# A minibinder for a DUF4926 domain-containing protein

The target is a DUF4926 domain-containing protein from Bacillota.

Target sequence: MKPFQKVRLLTDKYIDEGIKIGDIGVILEDYDGENFEVEFSDNNGITIALFAIPGKELELVDDK

Starting binder sequence: MSWYDEKLRLVARREGVSERALRSAIERIVAAARSGSPSLEREVRDLVSLARREASDPKAVFRFAYVALARMLRDFPEEVLTIKQILFNQ

Predicted complex (target, then binder):
Amino acid sequence: MKPFQKVRLLTDKYIDEGIKIGDIGVILEDYDGENFEVEFSDNNGITIALFAIPGKELELVDDK
Amino acid sequence: MSWYDEKLRLVARREGVSERALRSAIERIVAAARSGSPSLEREVRDLVSLARREASDPKAVFRFAYVALARMLRDFPEEVLTIKQILFNQ
């Protein structure tokens, strides 16, 4: 997983933060190879959630 | 030491950007955003110019700066969107 890659959320534990399993976010930072700063945005680009998420809770989406 | 102070120092050292200049650029963006200043876009472009001039990888500076600014400006979503658009859509 690298910065600017798209990821799919694999857990529902962040529902109170406004995101759910299957939502697509973008990696902005790799902290230690195991935890990544991920942004989830609405259709207008406004941030819904932005925080560190364990890589095991994420799945790469971009096939390029 | 805060996440911001620690990460700013790490990024500045790793990328070869003046720590003082990077901190100042971020602080000016925060001030412009919080005051509703028409100078917001200019302050963000000044950060872009600093990174392009000094950093080994300007995009690493933009990502750090965006995360820091988004955290500091949680109550200013329109301004954060403007910052994101400039930093990531050159």
């Amino acid at each position: 997983m690298k910065p600017f890659q798209k990821v799919r959320l694999l857990t529902d534990k962040y529902i109170d933060e406004g995101i759910k399993i299957g939502d697509i976010g973008v990696i902005l930072e790799d902290y230690d190879g195991e935890n990544f700063e991920v942004e989830f945005s609405d259709n207008n680009g406004i941030t819904i959630a932005l925080f560190a998420i364990p890589g095991k809770e994420l799945e790469l989406v971009d096939d390029k | 030491m805060s996440w911001y102070d620690e990460k700013l120092r790490l990024v500045a050292r790793r990328e070869g950007v003046s720590e003082r200049a990077l901190r100042s650029a971020i602080e000016r963006i925060v001030a412009a955003a919080r005051s509703g200043s028409p100078s917001l876009e200019r302050e963000v472009r000044d950060l872009v110019s600093l990174a392009r001039r000094e950093a080994s990888d300007p995009k690493a500076v933009f990502r750090f700066a965006y995360v820091a600014l988004a955290r500091m400006l949680r109550d200013f979503p329109e301004e954060v969107l403007t910052i994101k658009q400039i930093l990531f859509n050159q």

All structures and binding outcomes here are computed predictions, not measurements.

## Helix 4 and the target's strands

Problem: Binder R63, in helix 4, rests against target P3, F4 and L28 and hydrogen-bonds to the L28 backbone. If we introduce R63V, should we expect an improvement?

Solution: No, expect a steep decline. No reliable bound arrangement emerges, probably because valine has neither arginine's reach nor its side-chain hydrogen-bond donors. The starting binder remains the parent sequence, the best so far, on which the next round builds.

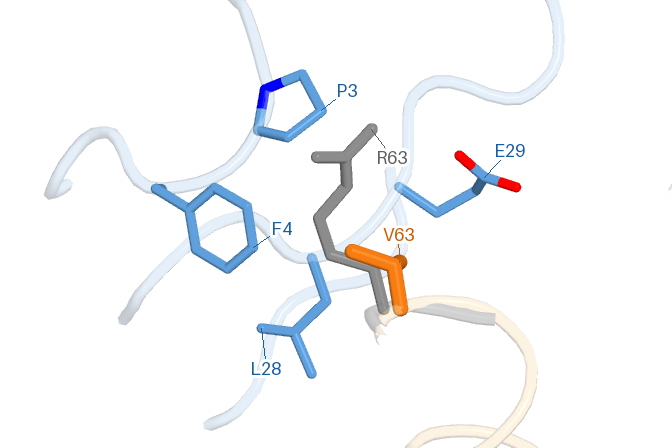
R63V, with the old side chain in gray, the new one in orange, and target P3, F4, L28 and E29 in blue. The close-ups each come from a single predicted structure, whose polar contacts are dashed; the text follows the consensus of the predictions, so the two can differ.

Problem: Binder V67, one turn along, lies against target L28 and E37. Is V67I predicted to bind less or more avidly than the parent sequence?

Solution: More avidly, by prediction, and the change is kept. Isoleucine touches the same residues, so its extra carbon may simply fill the space better.

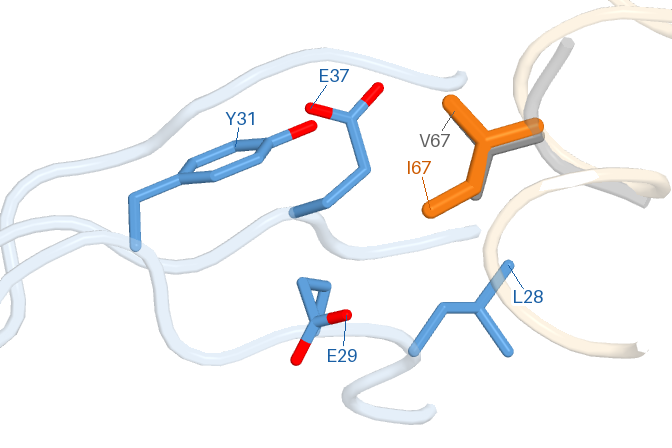
V67I with target L28, E29, Y31 and E37.

Problem: Binder K59, also in helix 4, has no lasting contact with the target. Will K59M let the modelled binder engage more strongly?

Solution: Yes, stronger binding is expected, and M59 joins the parent sequence. It settles against target F4, while binder F88 loses touch with target L28. A flexible, nonpolar side chain plausibly suits the aromatic ring better than a charged one.

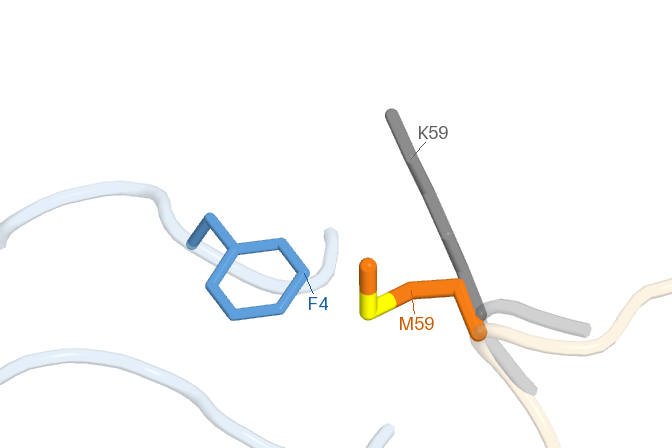
K59M with target F4.

Problem: Binder A70, in helix 4, only grazes target L50. Is predicted binding preserved with A70P?

Solution: No, it is expected to fall sharply, so A70 stays. The binder shifts, leaving proline brushing target G45 and I46. Binder F62 and Y66 now meet target F4, and binder R63 meets target L28, but binder W3 leaves target Y31 and Y66 loses its packing and hydrogen bond with target E39. Proline lacks a backbone NH and probably distorts the helix.

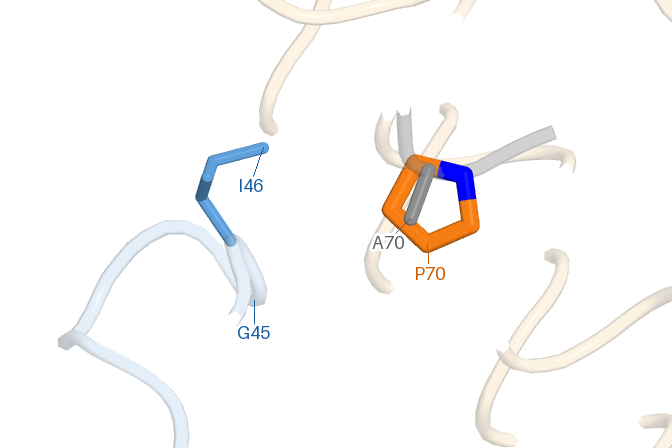
A70P with target G45 and I46, the old binder laid onto the new pose.

## Around target E39, E37 and E29

Problem: Binder K84, in helix 5, lies against target E39, forms a salt bridge with it, and hydrogen-bonds to target S41 and the G45 backbone. How would you characterise the impact of K84H on the bound state?

Solution: The modelled bound state is greatly destabilised, and K84 stays. Histidine scarcely reaches E39, and binder Y66 loses its hydrogen bond to target T47. A shorter, mostly neutral ring seems a poor substitute for lysine's charged tip.

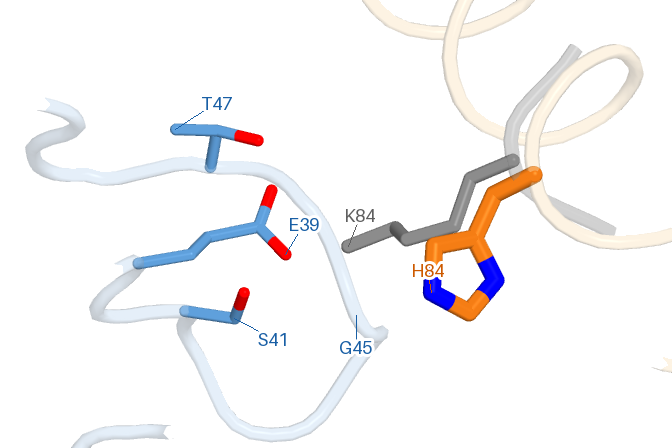
K84H with target E39, S41, G45 and T47.

Problem: Binder I67 sits against target L28 and E37. What binding outcome do you expect from I67H relative to the parent sequence?

Solution: Binding is predicted to be severely impaired, so I67 stays. The variant cannot be placed on the target with confidence. A polar ring probably fits badly where a branched hydrocarbon meets L28.

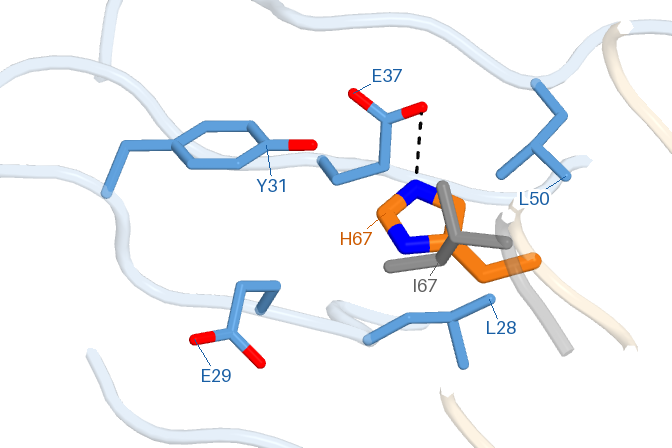
I67H with target L28, E29, Y31, E37 and L50.

Problem: In the current parent sequence, binder K7 in helix 1 leans on target Y31. If we introduce K7R, should we expect an improvement?

Solution: Yes, expect a large one, and R7 is carried forward. Arginine keeps the Y31 contact and adds packing and a salt bridge with target E29. Its longer reach and broad, flat charged group probably let it serve both residues at once.

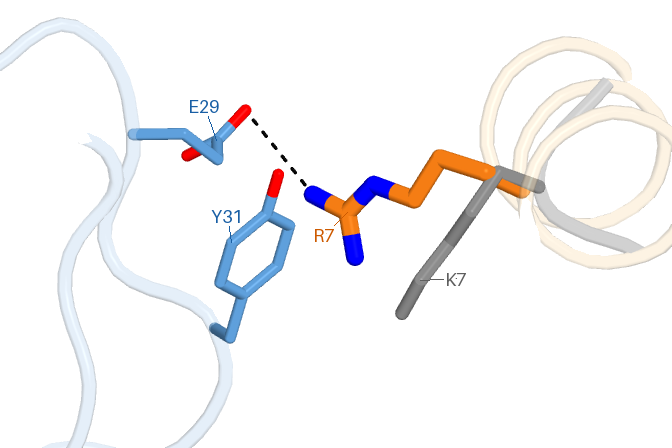
K7R with target E29 and Y31.

Problem: Binder K84 pairs with the charge of target E39 and hydrogen-bonds to target S41 and the G45 backbone. Would you predict K84D to bind less or more avidly?

Solution: Far less avidly, by prediction, and lysine is retained. No dependable complex emerges. Aspartate is short, cannot donate those hydrogen bonds, and probably repels E39.

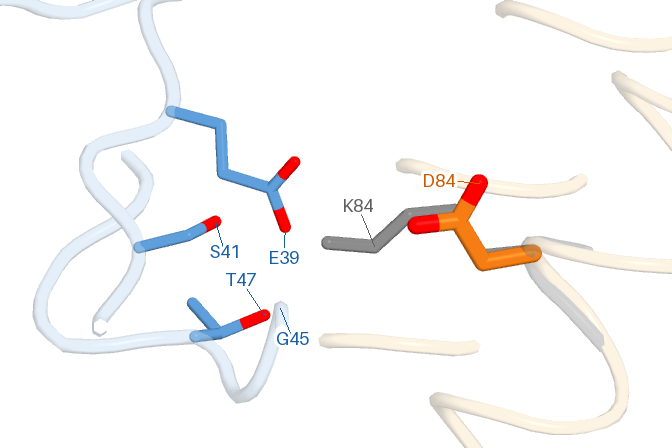
K84D with target E39, S41, G45 and T47, the variant laid onto the earlier design's pose.

## The patch at target P3, F4, L28 and E29

Problem: Binder R63 now lies on target P3 and F4, hydrogen-bonds to the L28 backbone and forms a salt bridge with E29. Will R63D let the modelled binder engage more strongly?

Solution: No, much weaker binding is expected, and the change is dropped. The binder finds no convincing placement. Aspartate likely gives up arginine's contacts while bringing a negative charge near E29.

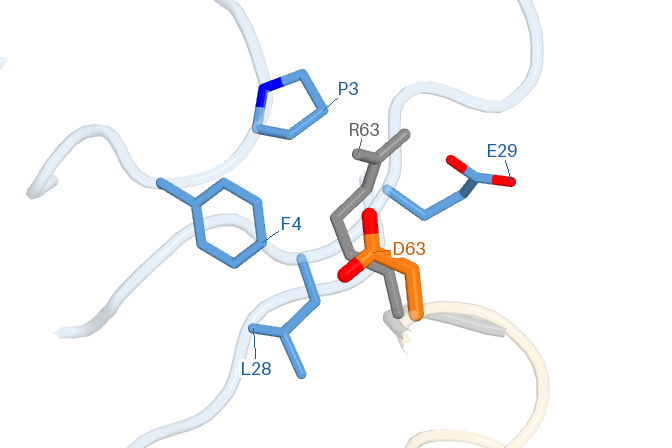
R63D with target P3, F4, L28 and E29.

Problem: Binder R63 still spans target P3, F4, L28 and E29. Is predicted binding preserved with R63T?

Solution: No, the prediction is a large loss, so R63 stays. Threonine only skims target F4 and L28. Although it can hydrogen-bond, it appears too short for this patch, and it has no charge to offer E29.

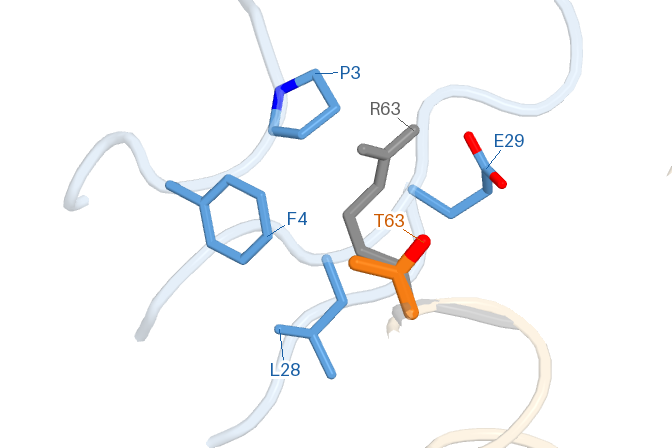
R63T with target P3, F4, L28 and E29.

Problem: Starting from the same contacts of binder R63, how would you characterise the impact of R63E on the bound state?

Solution: The computed bound state is heavily destabilised, and the parent sequence stands. There is no trustworthy arrangement to inspect. Glutamate is longer than aspartate, but presumably meets the same repulsion from target E29 and cannot donate a hydrogen bond to the L28 backbone.

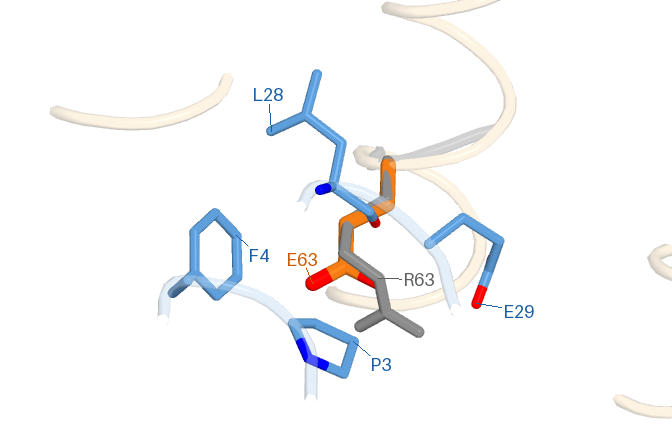
R63E with target P3, F4, L28 and E29, the variant laid onto the earlier design's pose.

Problem: R63K replaces the binder arginine on this same patch with lysine. What binding outcome do you expect relative to the parent sequence?

Solution: Binding is predicted to be impaired, though less than with the other replacements, and arginine stays. Lysine keeps the contacts with target P3 and F4 and the salt bridge with E29, but misses the L28 backbone hydrogen bond. Binder R7 also stops packing against E29, and binder K84 loses its bond to target S41. Length and positive charge seem to do part of the job, with arginine's hydrogen bonding supplying more.

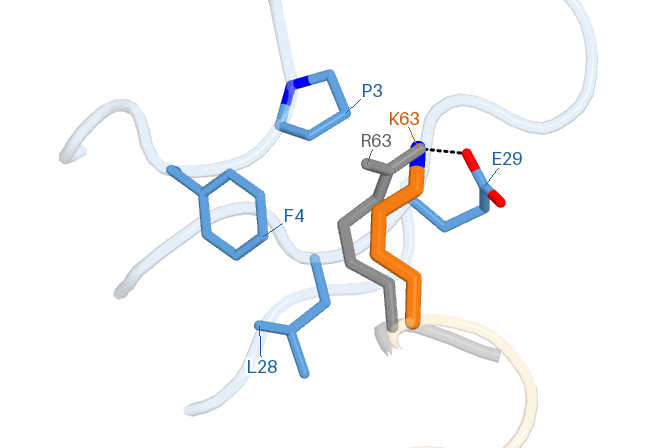
R63K with target P3, F4, L28 and E29.

## The loop around target I46, and binder helix 1

Problem: Binder L81, in helix 5, covers target loop residues G45 and I46. If we introduce L81V, should we expect an improvement?

Solution: No, expect no meaningful difference, and L81 remains. Valine keeps I46 but loses G45, and binder K84 loses its hydrogen bond to target S41. Nonpolar contact with I46 may be enough here.

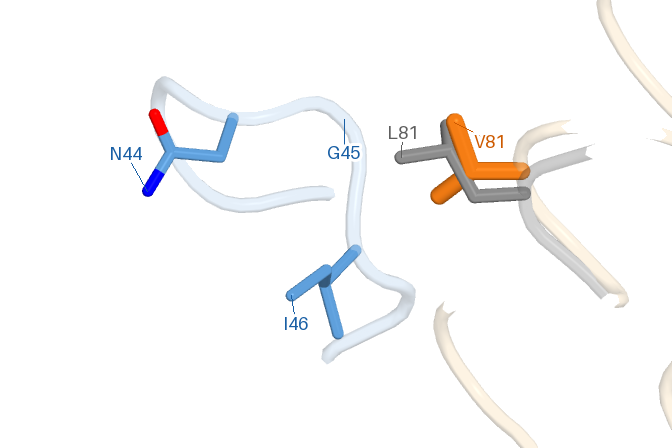
L81V with target N44, G45 and I46.

Problem: Binder Y66, in helix 4, presses against target L28 and E39 and hydrogen-bonds to E39 and loop residue T47. Is Y66L predicted to bind less or more avidly?

Solution: Much less avidly, in the model, so Y66 stays. Leucine retains only the L28 contact. Binder R63 gains contact with target L28, and binder I67 with target L50, but these apparently cannot make up for tyrosine's ring and hydroxyl.

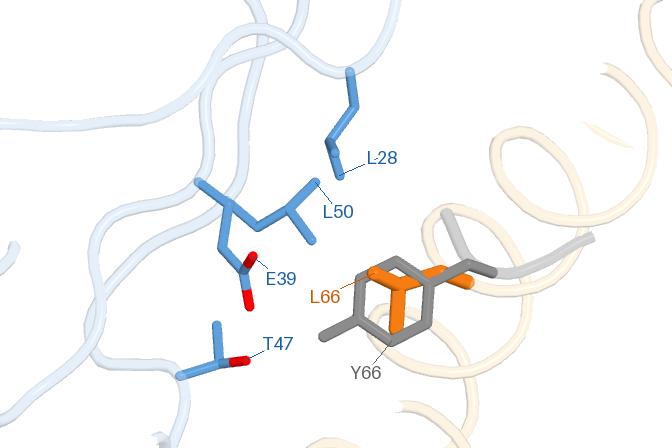
Y66L with target L28, E39, T47 and L50.

Problem: Binder E78, in helix 5, just brushes target I46. Will E78R let the modelled binder engage more strongly?

Solution: No, it is expected to engage about as strongly, and E78 is retained. Arginine makes no persistent contact with the target, which suggests that positive charge adds little without a partner in reach.

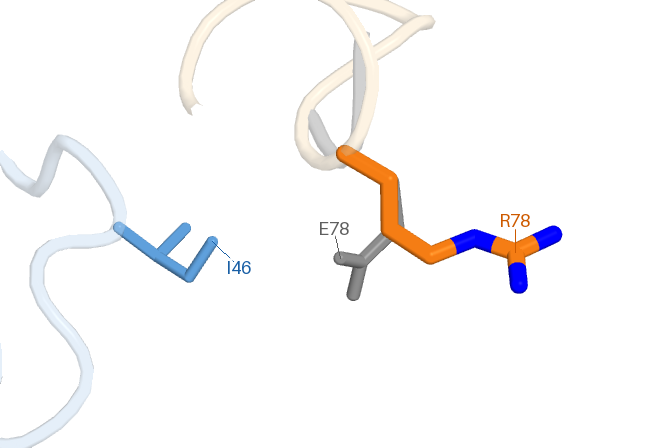
E78R with target I46.

Problem: Binder A12, in helix 1, has no regular contact with the target. Is predicted binding preserved with A12S?

Solution: Yes, it is predicted to be essentially preserved, and the parent sequence stands. Serine likewise stays clear of the target, probably explaining the neutral result. Binder W3 gains a hydrogen bond to target Y31, without evident benefit.

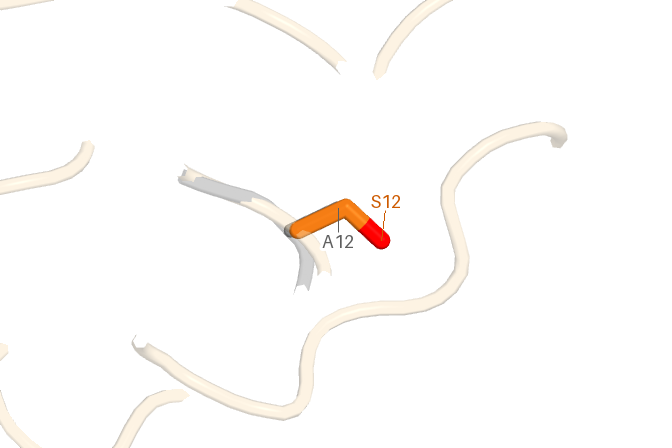
A12S, with no target residue close enough to be drawn.

## The whole interface

The best design carries V67I/K59M/K7R and is predicted to bind far better than the starting binder.

Final sequence: MSWYDERLRLVARREGVSERALRSAIERIVAAARSGSPSLEREVRDLVSLARREASDPMAVFRFAYIALARMLRDFPEEVLTIKQILFNQ

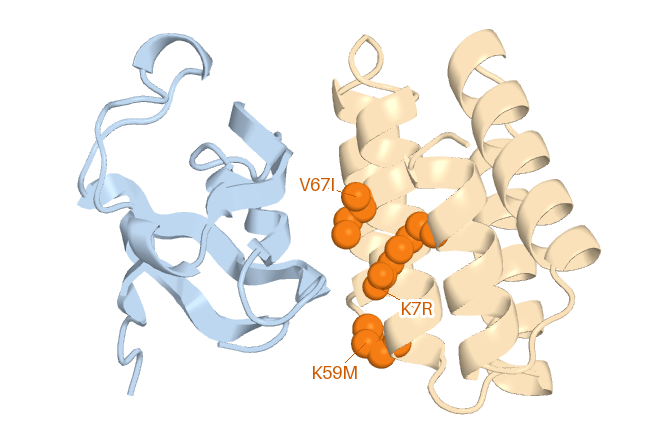
The final complex, with the target in pale blue, the binder in pale orange, and the V67I/K59M/K7R side chains as orange spheres.

The predictions favor long, positive side chains placed where they reach the target's glutamates: binder R7 and R63 at target E29, and binder K84 at target E39. Arginine is preferred to lysine at both 7 and 63. R63 and K84 also hydrogen-bond to the target's backbone, while binder Y66 supplies a ring against target L28 and a hydroxyl for target E39 and T47.

For packing, they favor binder methionine at 59 against target F4 and isoleucine at 67 against target L28 and E37, with either leucine or valine at 81 against target I46. Binder W3, R71 and F88 meet target Y31, E37 and F4 respectively, though no round tests them.

They disfavor short or acidic side chains at binder positions 63 and 84, histidine at 67 or 84, leucine in place of Y66, and proline at 70, within the helix that carries much of the interface.